# Antibody Fv variants against a Negativicutes cupin

The target is a cupin superfamily barrel domain protein from Negativicutes.

Target sequence: MSVFPEIIRHIPQRDYGIEGLTVRVDHTSTGTVYFVSAEKEVHFPEHAHAEQWTIVVSGKCLLTMDGATRTYQQGDTYVIPGNKKHQITLCAGYAEVDYVDDPCDGEA

Starting Fv, with heavy (H:) and light (L:) chains each numbered sequentially: VH: EVTLKESGPALVKPTQTLTLTCTFSGFSLNKGYVGLGWIRQPPGKALEWLANIESDILKSYNPSLKNRLTISKDTSKNQVVLTMTNMDPVDTATYYCARIYKFNLDVWGQGTMVTVSS VL: DIQMTQSPSSLSASVGDRVTITCLASEDIYNYLAWYQQKPGKAPKLLIYAADNLESGVPSRFSGSGSGTDYTLTISSLQPEDFATYYCQQYQSSPYTFGGGTKVEIK

Here is the predicted structure of the unmutated complex.
Amino acid sequence: MSVFPEIIRHIPQRDYGIEGLTVRVDHTSTGTVYFVSAEKEVHFPEHAHAEQWTIVVSGKCLLTMDGATRTYQQGDTYVIPGNKKHQITLCAGYAEVDYVDDPCDGEA
Amino acid sequence: EVTLKESGPALVKPTQTLTLTCTFSGFSLNKGYVGLGWIRQPPGKALEWLANIESDILKSYNPSLKNRLTISKDTSKNQVVLTMTNMDPVDTATYYCARIYKFNLDVWGQGTMVTVSS
Amino acid sequence: DIQMTQSPSSLSASVGDRVTITCLASEDIYNYLAWYQQKPGKAPKLLIYAADNLESGVPSRFSGSGSGTDYTLTISSLQPEDFATYYCQQYQSSPYTFGGGTKVEIK
């Protein structure tokens, strides 16, 4: 059962090849919105990308950045600076919404 | 100009592992809306999606190929590598790499024919 | 998995004919459908994305329509360069399945 409403559940899934993880992605000219849920624990190895703002919708995650690990849970927000290496573990039952400063190229 | 070119062996024996390299230019795999996919086409048959990659952690595989596929990238060389284990004559096909732009395969390589035969 | 059933599997037509090719999805794909053209010995070329958006550089005689599970590619007036095989692909969810193809031949 998804915590996301119907208007979000039809947005295309990007397949990460990870069991229990569902990611829906909306690419816009101003940035990219990710709707993420995890039925099982998901561990992402260290990586980096454009600046990300996140709000935790349910459950909790463990974010490791600059040698420190912090727990974020429902209602928390956090920012990952652009090109900052980080590691994240999503606990089972987790959901979040991300806004990433990765606007798509303009199409004519 | 965006270009992609597949390279690898034209002939593979059954049970061997196929390794294909896609060398690309004119774009980078460092944006969330850009990726690279592999598609194959047996002679005279339909297209079949194999795998997509955007990053070391953002990759997916056709489940019908049951852990036979591995995709990786080397951004320093502008290359993506696909490996496929335990090759069989039914895997004889033309293999394509293509750029993914917002989910669509908007630019394709010319393809490379791989024959699996003893 | 979402299955894409494409029809007809082949057709013969003359230059100037109106050609219609259909794809049926096994479940709603919310217009996340693309059409590709493939000429013999060549790689596929993207024609239409999001069911009805024409890719840059594609002639206006090509159009897409449909919704839900039923989608159509139309060529309003067939030209000699349009004799090819056409494939639909859904990208609503993985695996990103293609239709079986429609070969358009000279009558």

All structures and binding effects described here are predicted by computation rather than measured in a laboratory.

(1) We begin with H:p.Tyr101Phe in CDR-H3, which ranks far worse than the start. H:Tyr101 hydrogen-bonds to the backbone of target Asp105. Phenylalanine keeps the ring but lacks the hydroxyl, and the candidate cannot be placed reliably on the target. Blaming the missing bond is tempting, but there is no dependable structure to check that against.

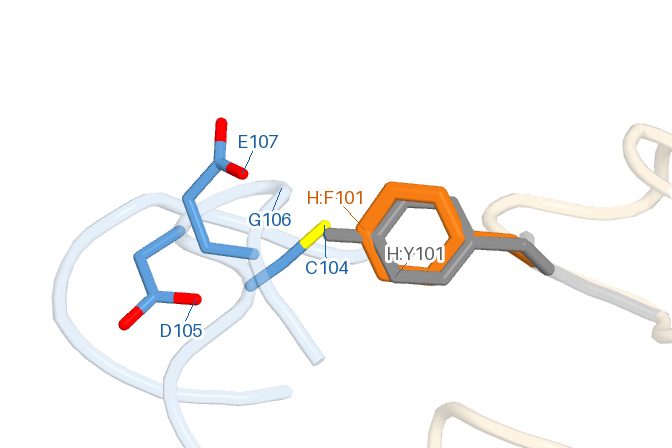
H:p.Tyr101Phe near target Cys104, Asp105 and Glu107, with the old side chain gray, the new one orange and target residues blue. Dashes in these pictures mark polar contacts in a single prediction; some don't hold up in repeat predictions, and the text doesn't count them.

(2) With H:p.Ser60Thr/H:p.Lys102Gln, predicted affinity decreases sharply. In the start, H:Ser60 of CDR-H2 rests against target Asp15 and hydrogen-bonds to its backbone, while H:Lys102 of CDR-H3 lies against target His27 and Cys104. One mutation adds a branch and the other removes a charge. No convincing binding mode emerges, and we cannot separate their effects.

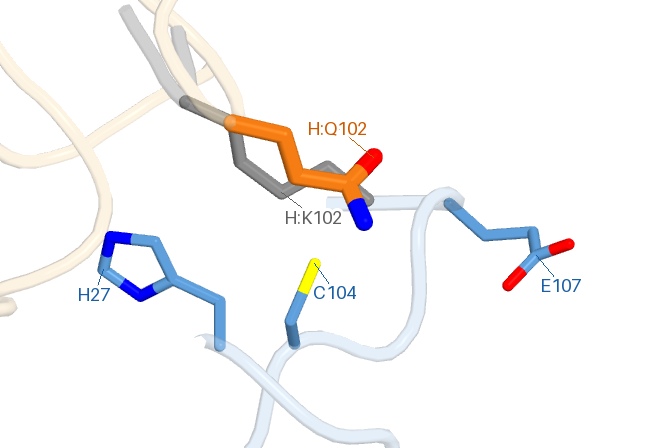
H:p.Lys102Gln beside target His27, Cys104 and Glu107.

(3) The CDR-H3 pair H:p.Lys102Tyr/H:p.Phe103Trp comes out far behind the start in the prediction. Next to H:Lys102, the ring of H:Phe103 nestles among target Pro12, Arg14, Val25 and His27. Two bulkier residues side by side may overfill this space, though the modelled complex is too uncertain to show it.

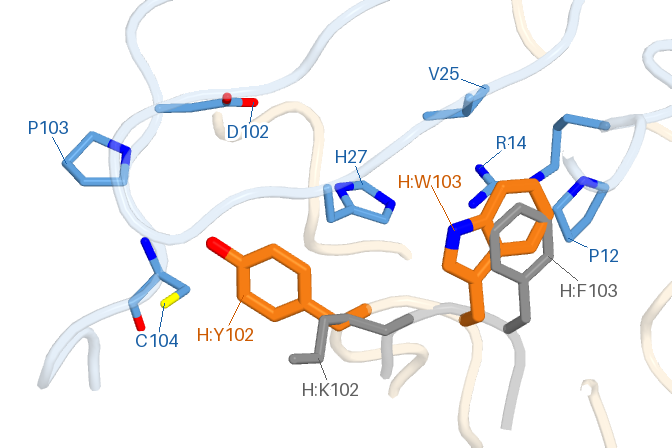
H:p.Lys102Tyr/H:p.Phe103Trp with target Pro12, Arg14, Val25, His27 and Cys104.

(4) In CDR-L3, L:p.Ser93Ile/L:p.Pro95Ser ranks better and becomes the running best. L:Ser93 only grazes target Gln13, isoleucine grazes Gln13 and Arg14, and neither residue at L:95 keeps a lasting contact. Elsewhere, the L:Tyr91 backbone gains a hydrogen bond to target Arg14, H:Leu58 settles against that arginine, and H:Ile57 meets target Tyr16. H:Glu54 loses its packing against the arginine, and H:Ser60 releases target Asp15. The benefit may be indirect, perhaps through a reshaped loop, and neither mutation can take sole credit.

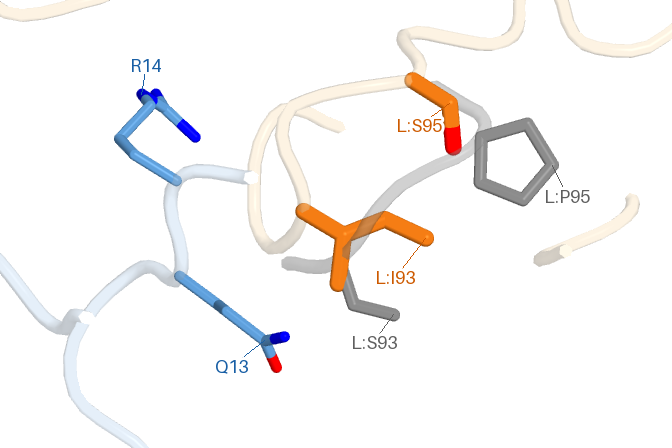
L:p.Ser93Ile/L:p.Pro95Ser with target Gln13 and Arg14.

(5) H:p.Tyr101Ala leaves predicted affinity about the same and is not kept. In the running best, the tyrosine hydrogen-bonds to the backbone of target Cys104, whereas alanine merely brushes target Ala108. The gains listed for candidate 4 disappear, but H:Glu54 bonds to target Tyr16 and H:Ser60 to the target Asp15 backbone. So the hydroxyl is dispensable in this background, and its loss alone is a poor explanation for candidate 1.

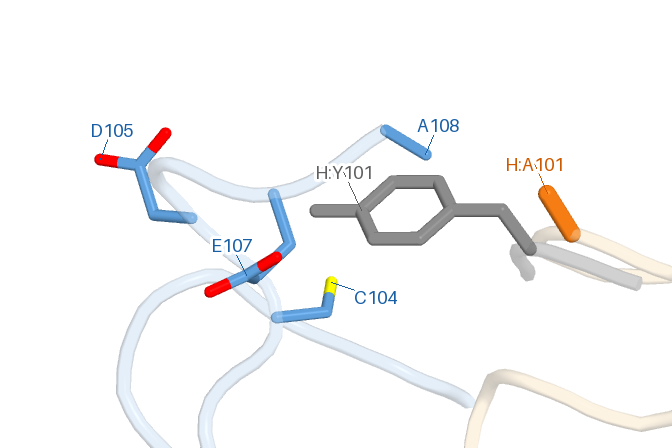
H:p.Tyr101Ala near target Cys104, Asp105, Glu107 and Ala108.

(6) The predicted effect of H:p.Lys102Arg/L:p.Tyr91Ala is negative. Arginine preserves the charge of H:Lys102 and its contact with target Cys104, but gives up target His27. In CDR-L3, L:Ala91 just skims target Pro12, and the backbone hydrogen bond to target Arg14 is gone. Alanine has the same backbone atoms, so the tyrosine may help position them. Either mutation could account for the decline.

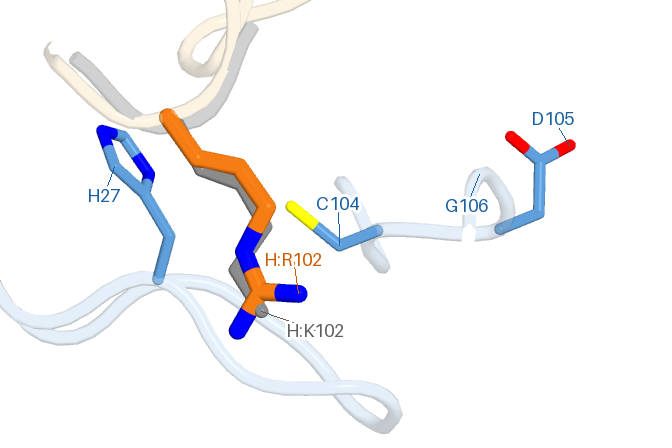
H:p.Lys102Arg beside target His27, Cys104 and Asp105.

(7) H:p.Lys59Asn/L:p.Ser94Arg is predicted to destabilize the complex severely. H:Lys59 in CDR-H2 hardly reaches target Asp15. L:Ser94 in CDR-L3 is closely engaged, lying against target Arg14 and hydrogen-bonding to the backbone on either side, at Gln13 and Asp15. A long cation could crowd and repel that arginine, but the candidate has no trustworthy placement, and the mutations are not tested apart.

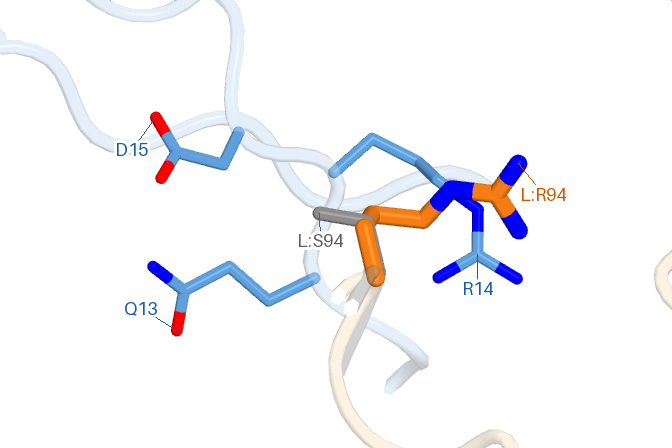
L:p.Ser94Arg laid onto the earlier design's pose, with target Gln13, Arg14 and Asp15.

(8) L:p.Ser94Gly ranks far worse than the running best. Again the prediction settles on no reliable arrangement. Glycine cannot crowd anything, but it removes the serine hydroxyl and loosens the backbone. A reasonable inference is that serine helps hold this loop in register with target Gln13 through Asp15.

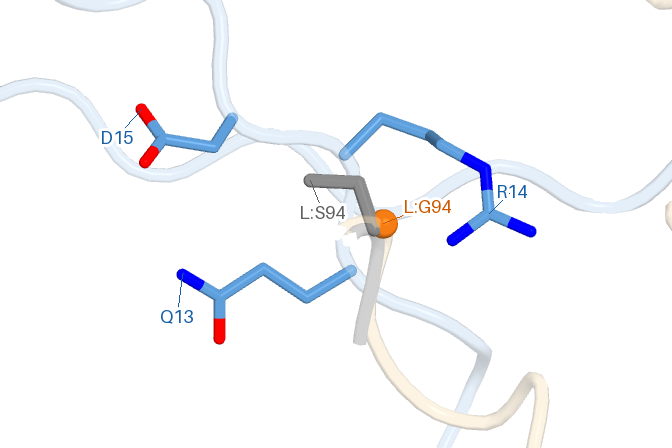
L:p.Ser94Gly superimposed on the earlier design's pose, beside target Gln13, Arg14 and Asp15.

(9) For H:p.Ile57Tyr/L:p.Tyr30Gln, the predicted effect is strongly negative. H:Ile57 in CDR-H2 fits against target Tyr16, Phe44, Pro45 and His47, and tyrosine retains only the last two. In CDR-L1, glutamine still lies against target His10 but lacks the hydrogen bond from L:Tyr30 to target Glu6. Both sites lose something, so the cause remains unassigned.

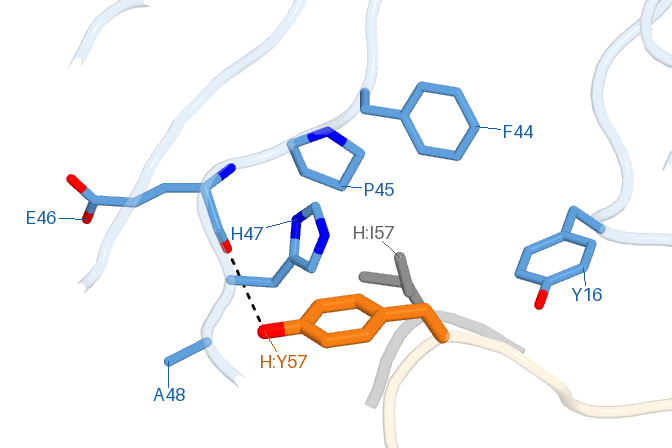
H:p.Ile57Tyr among target Tyr16, Phe44, Pro45 and His47.

(10) With L:p.Tyr32Ile in CDR-L1, predicted affinity increases, giving a new running best. Both side chains sit against target Pro12, whose nonpolar ring suits an aliphatic partner. L:Tyr96 gains a hydrogen bond to target Arg14, while L:Ser94 stops leaning on that arginine and L:Gln92 loses a bond to the target His10 backbone. The smaller residue may let the neighboring loop settle differently, though this exchange does not clearly explain the gain.

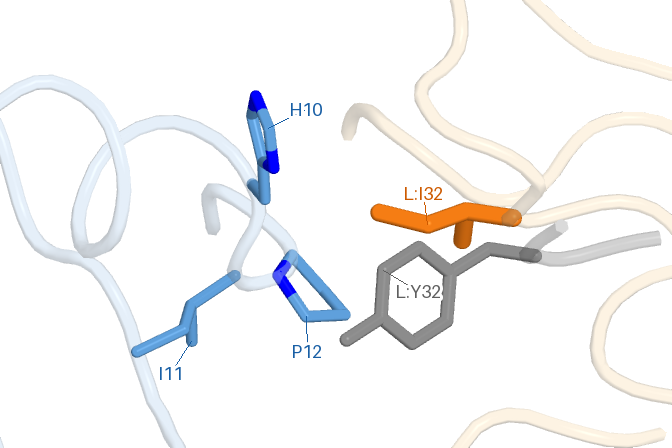
L:p.Tyr32Ile beside target His10, Ile11 and Pro12.

(11) L:p.Ser94Asp comes out behind in the prediction. Like serine, aspartate hydrogen-bonds to the backbone of target Asp15, and it adds a salt bridge to target Arg14 and close contact with both. However, L:Tyr91 trades its backbone bond to that arginine for contact with target Pro12. This loss, or the cost of placing a carboxylate near target Asp15, may outweigh the salt bridge.

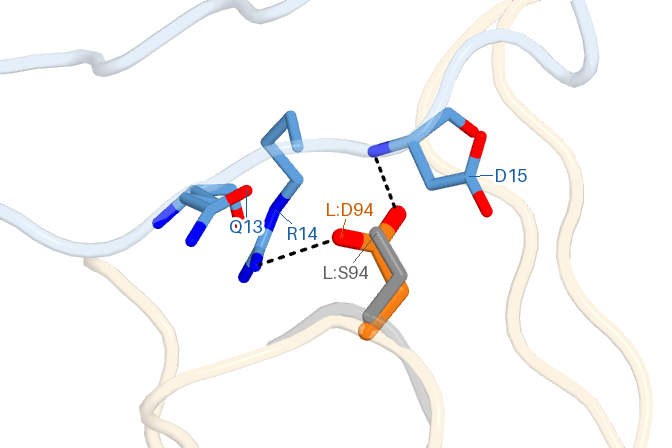
L:p.Ser94Asp with target Gln13, Arg14 and Asp15.

(12) L:p.Gln92Phe in CDR-L3 ranks about level, so the running best stands. The hydrogen bond to target Gln13 runs from backbone to backbone and survives the change of side chain. The new ring also rests on target Pro12, but that extra contact brings no evident predicted benefit.

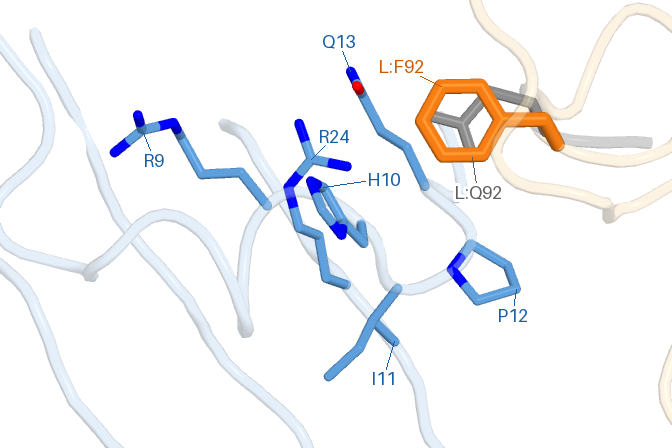
L:p.Gln92Phe near target His10, Pro12, Gln13 and Arg24.

(13) Predicted affinity decreases steeply with L:p.Tyr96Trp, also in CDR-L3. Tyrosine hydrogen-bonds to target Arg14, whereas tryptophan, larger and without a hydroxyl, makes no persistent target contact. The arginine also loses its salt bridge to H:Glu54 and its contact with H:Phe103, gaining a bond to the H:Gly32 backbone. The likely cost is a disturbed network around this one target residue, which new contacts elsewhere do not offset.

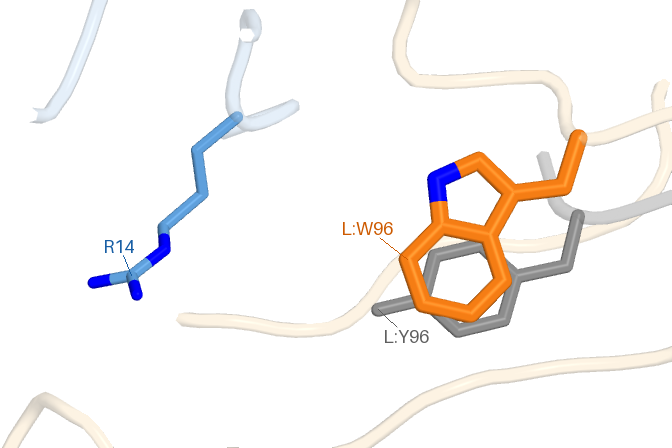
L:p.Tyr96Trp beside target Arg14.

(14) H:p.Phe103Met ranks worse. Phenylalanine touches target Pro12, Arg14, Val25 and His27, while methionine reaches only the proline. Other contacts rearrange, with H:Leu58 and L:Tyr91 releasing the arginine as H:Gly32 and H:Glu54 gain contact with it. Hydrophobicity alone seems insufficient: a flat ring apparently spans this patch better than a flexible chain.

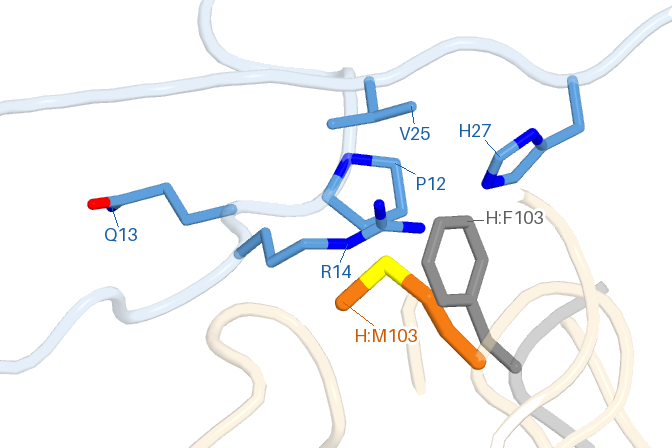
H:p.Phe103Met among target Pro12, Arg14, Val25 and His27.

(15) L:p.Ile32Tyr/L:p.Tyr96Thr is predicted to destabilize the complex. The restored L:Tyr32 still meets target Pro12, but the short threonine loses the hydrogen bond to target Arg14. New bonds from L:Ser94 to that arginine and from L:Gln92 to the target His10 backbone do not compensate. Because this candidate also undoes the favorable mutation of candidate 10, we cannot tell what threonine itself costs.

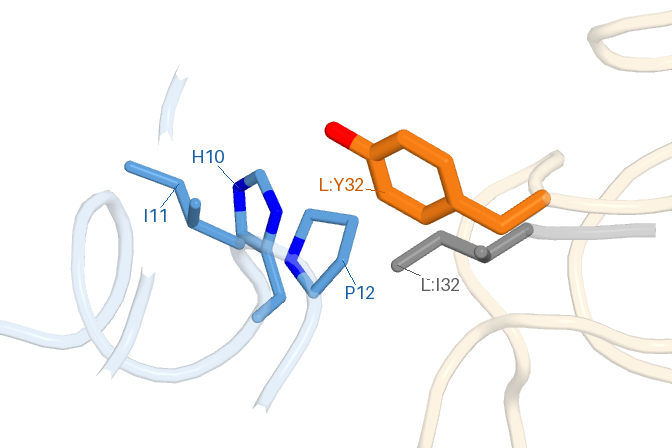
L:p.Ile32Tyr with target His10, Ile11 and Pro12.

(16) H:p.Gly32Ser in CDR-H1 comes out ahead in the prediction and is carried forward. Glycine offers only a backbone hydrogen bond to target Asp102. Serine keeps it and adds side-chain bonds to target Thr32 and Asp102. The gain plausibly comes from a small hydroxyl reaching nearby polar partners without displacing the backbone.

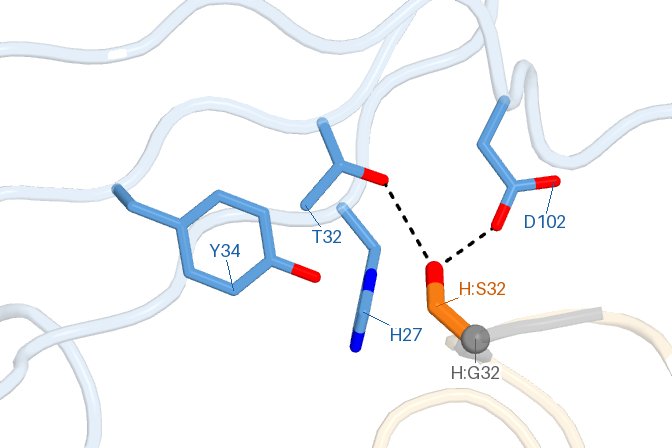
H:p.Gly32Ser near target His27, Thr32, Tyr34 and Asp102.

(17) L:p.Ser94Thr has a negative predicted effect. Threonine retains the bond to the target Asp15 backbone and adds a main-chain bond with target Gln13. Across the interface, however, H:Ser32 loses its bond to target Thr32, and H:Tyr33 loses contact with target Asp102 and a bond to the target Pro103 backbone. The extra methyl group may shift how the whole Fv sits.

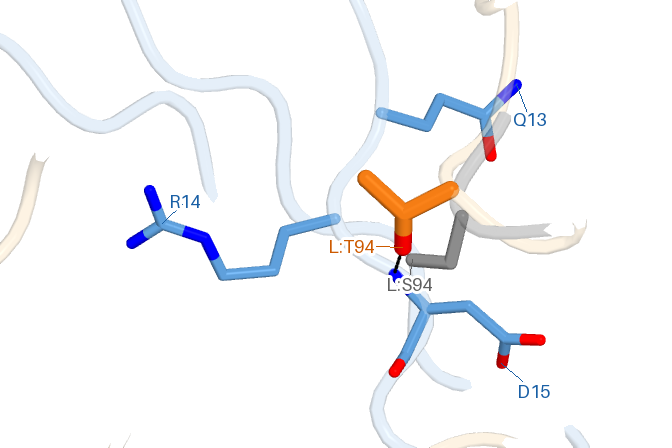
L:p.Ser94Thr beside target Gln13, Arg14 and Asp15.

(18) H:p.Ile57Tyr/L:p.Tyr30Glu comes out roughly even in the prediction and is not adopted. H:Tyr57 keeps target His47 but loses Tyr16. L:Glu30 preserves contact with target Arg9 and His10, adding a salt bridge to the first and a hydrogen bond to the second. A light-chain gain may be cancelling a heavy-chain loss. That would fit candidate 9, with its uncharged glutamine, although the backgrounds differ.

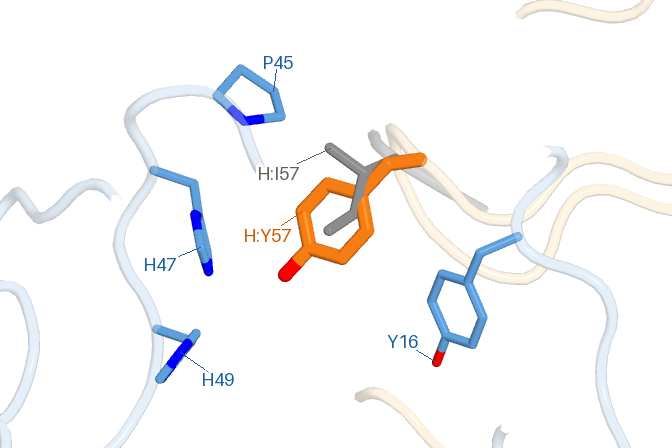
H:p.Ile57Tyr with target Tyr16, Pro45, His47 and His49.

The overall best is candidate 16, which carries H:p.Gly32Ser/L:p.Tyr32Ile/L:p.Ser93Ile/L:p.Pro95Ser. It ranks far better than the start, and its interface is predicted with confidence.

Final sequence: VH: EVTLKESGPALVKPTQTLTLTCTFSGFSLNKSYVGLGWIRQPPGKALEWLANIESDILKSYNPSLKNRLTISKDTSKNQVVLTMTNMDPVDTATYYCARIYKFNLDVWGQGTMVTVSS VL: DIQMTQSPSSLSASVGDRVTITCLASEDIYNILAWYQQKPGKAPKLLIYAADNLESGVPSRFSGSGSGTDYTLTISSLQPEDFATYYCQQYQISSYTFGGGTKVEIK

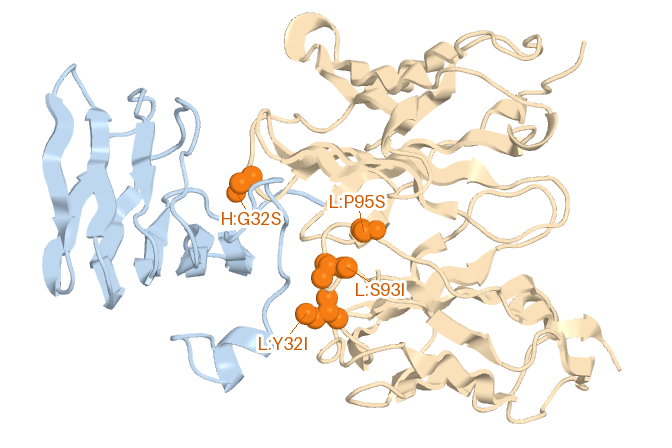
The whole final complex, with the target pale blue, the binder pale orange and side chains that differ from the start as orange spheres.

So what does this target want? The predictions favor a binder that surrounds target Arg14, with a carboxylate at H:54, nonpolar contact from H:Leu58, and hydrogen bonds from L:Tyr96 and the L:Tyr91 backbone. Phenylalanine at H:103 links that arginine to target Pro12, Val25 and His27. Along the adjoining target backbone, L:94 is best left as a small, polar serine, while L:92 bonds through its main chain and accepts glutamine or phenylalanine.

Around this center, they favor isoleucine at L:32 against target Pro12, the L:Ile93 and L:Ser95 pair, and a small hydroxyl at H:32 facing target Thr32 and Asp102. The best design also retains H:Tyr33 and H:Lys102 against target His27 and Cys104, and H:Ile57 against target Tyr16 and His47.

The predictions argue against glycine, aspartate or threonine at L:94, tryptophan at L:96, methionine at H:103 and phenylalanine at H:101, even though alanine is tolerated there. Arginine at L:94, tryptophan at H:103 and replacements of H:Lys102 are suspect too, but appear only in pairs. Above all, they favor new contacts that leave the rest of the interface in place, since a local gain can come with a larger loss elsewhere.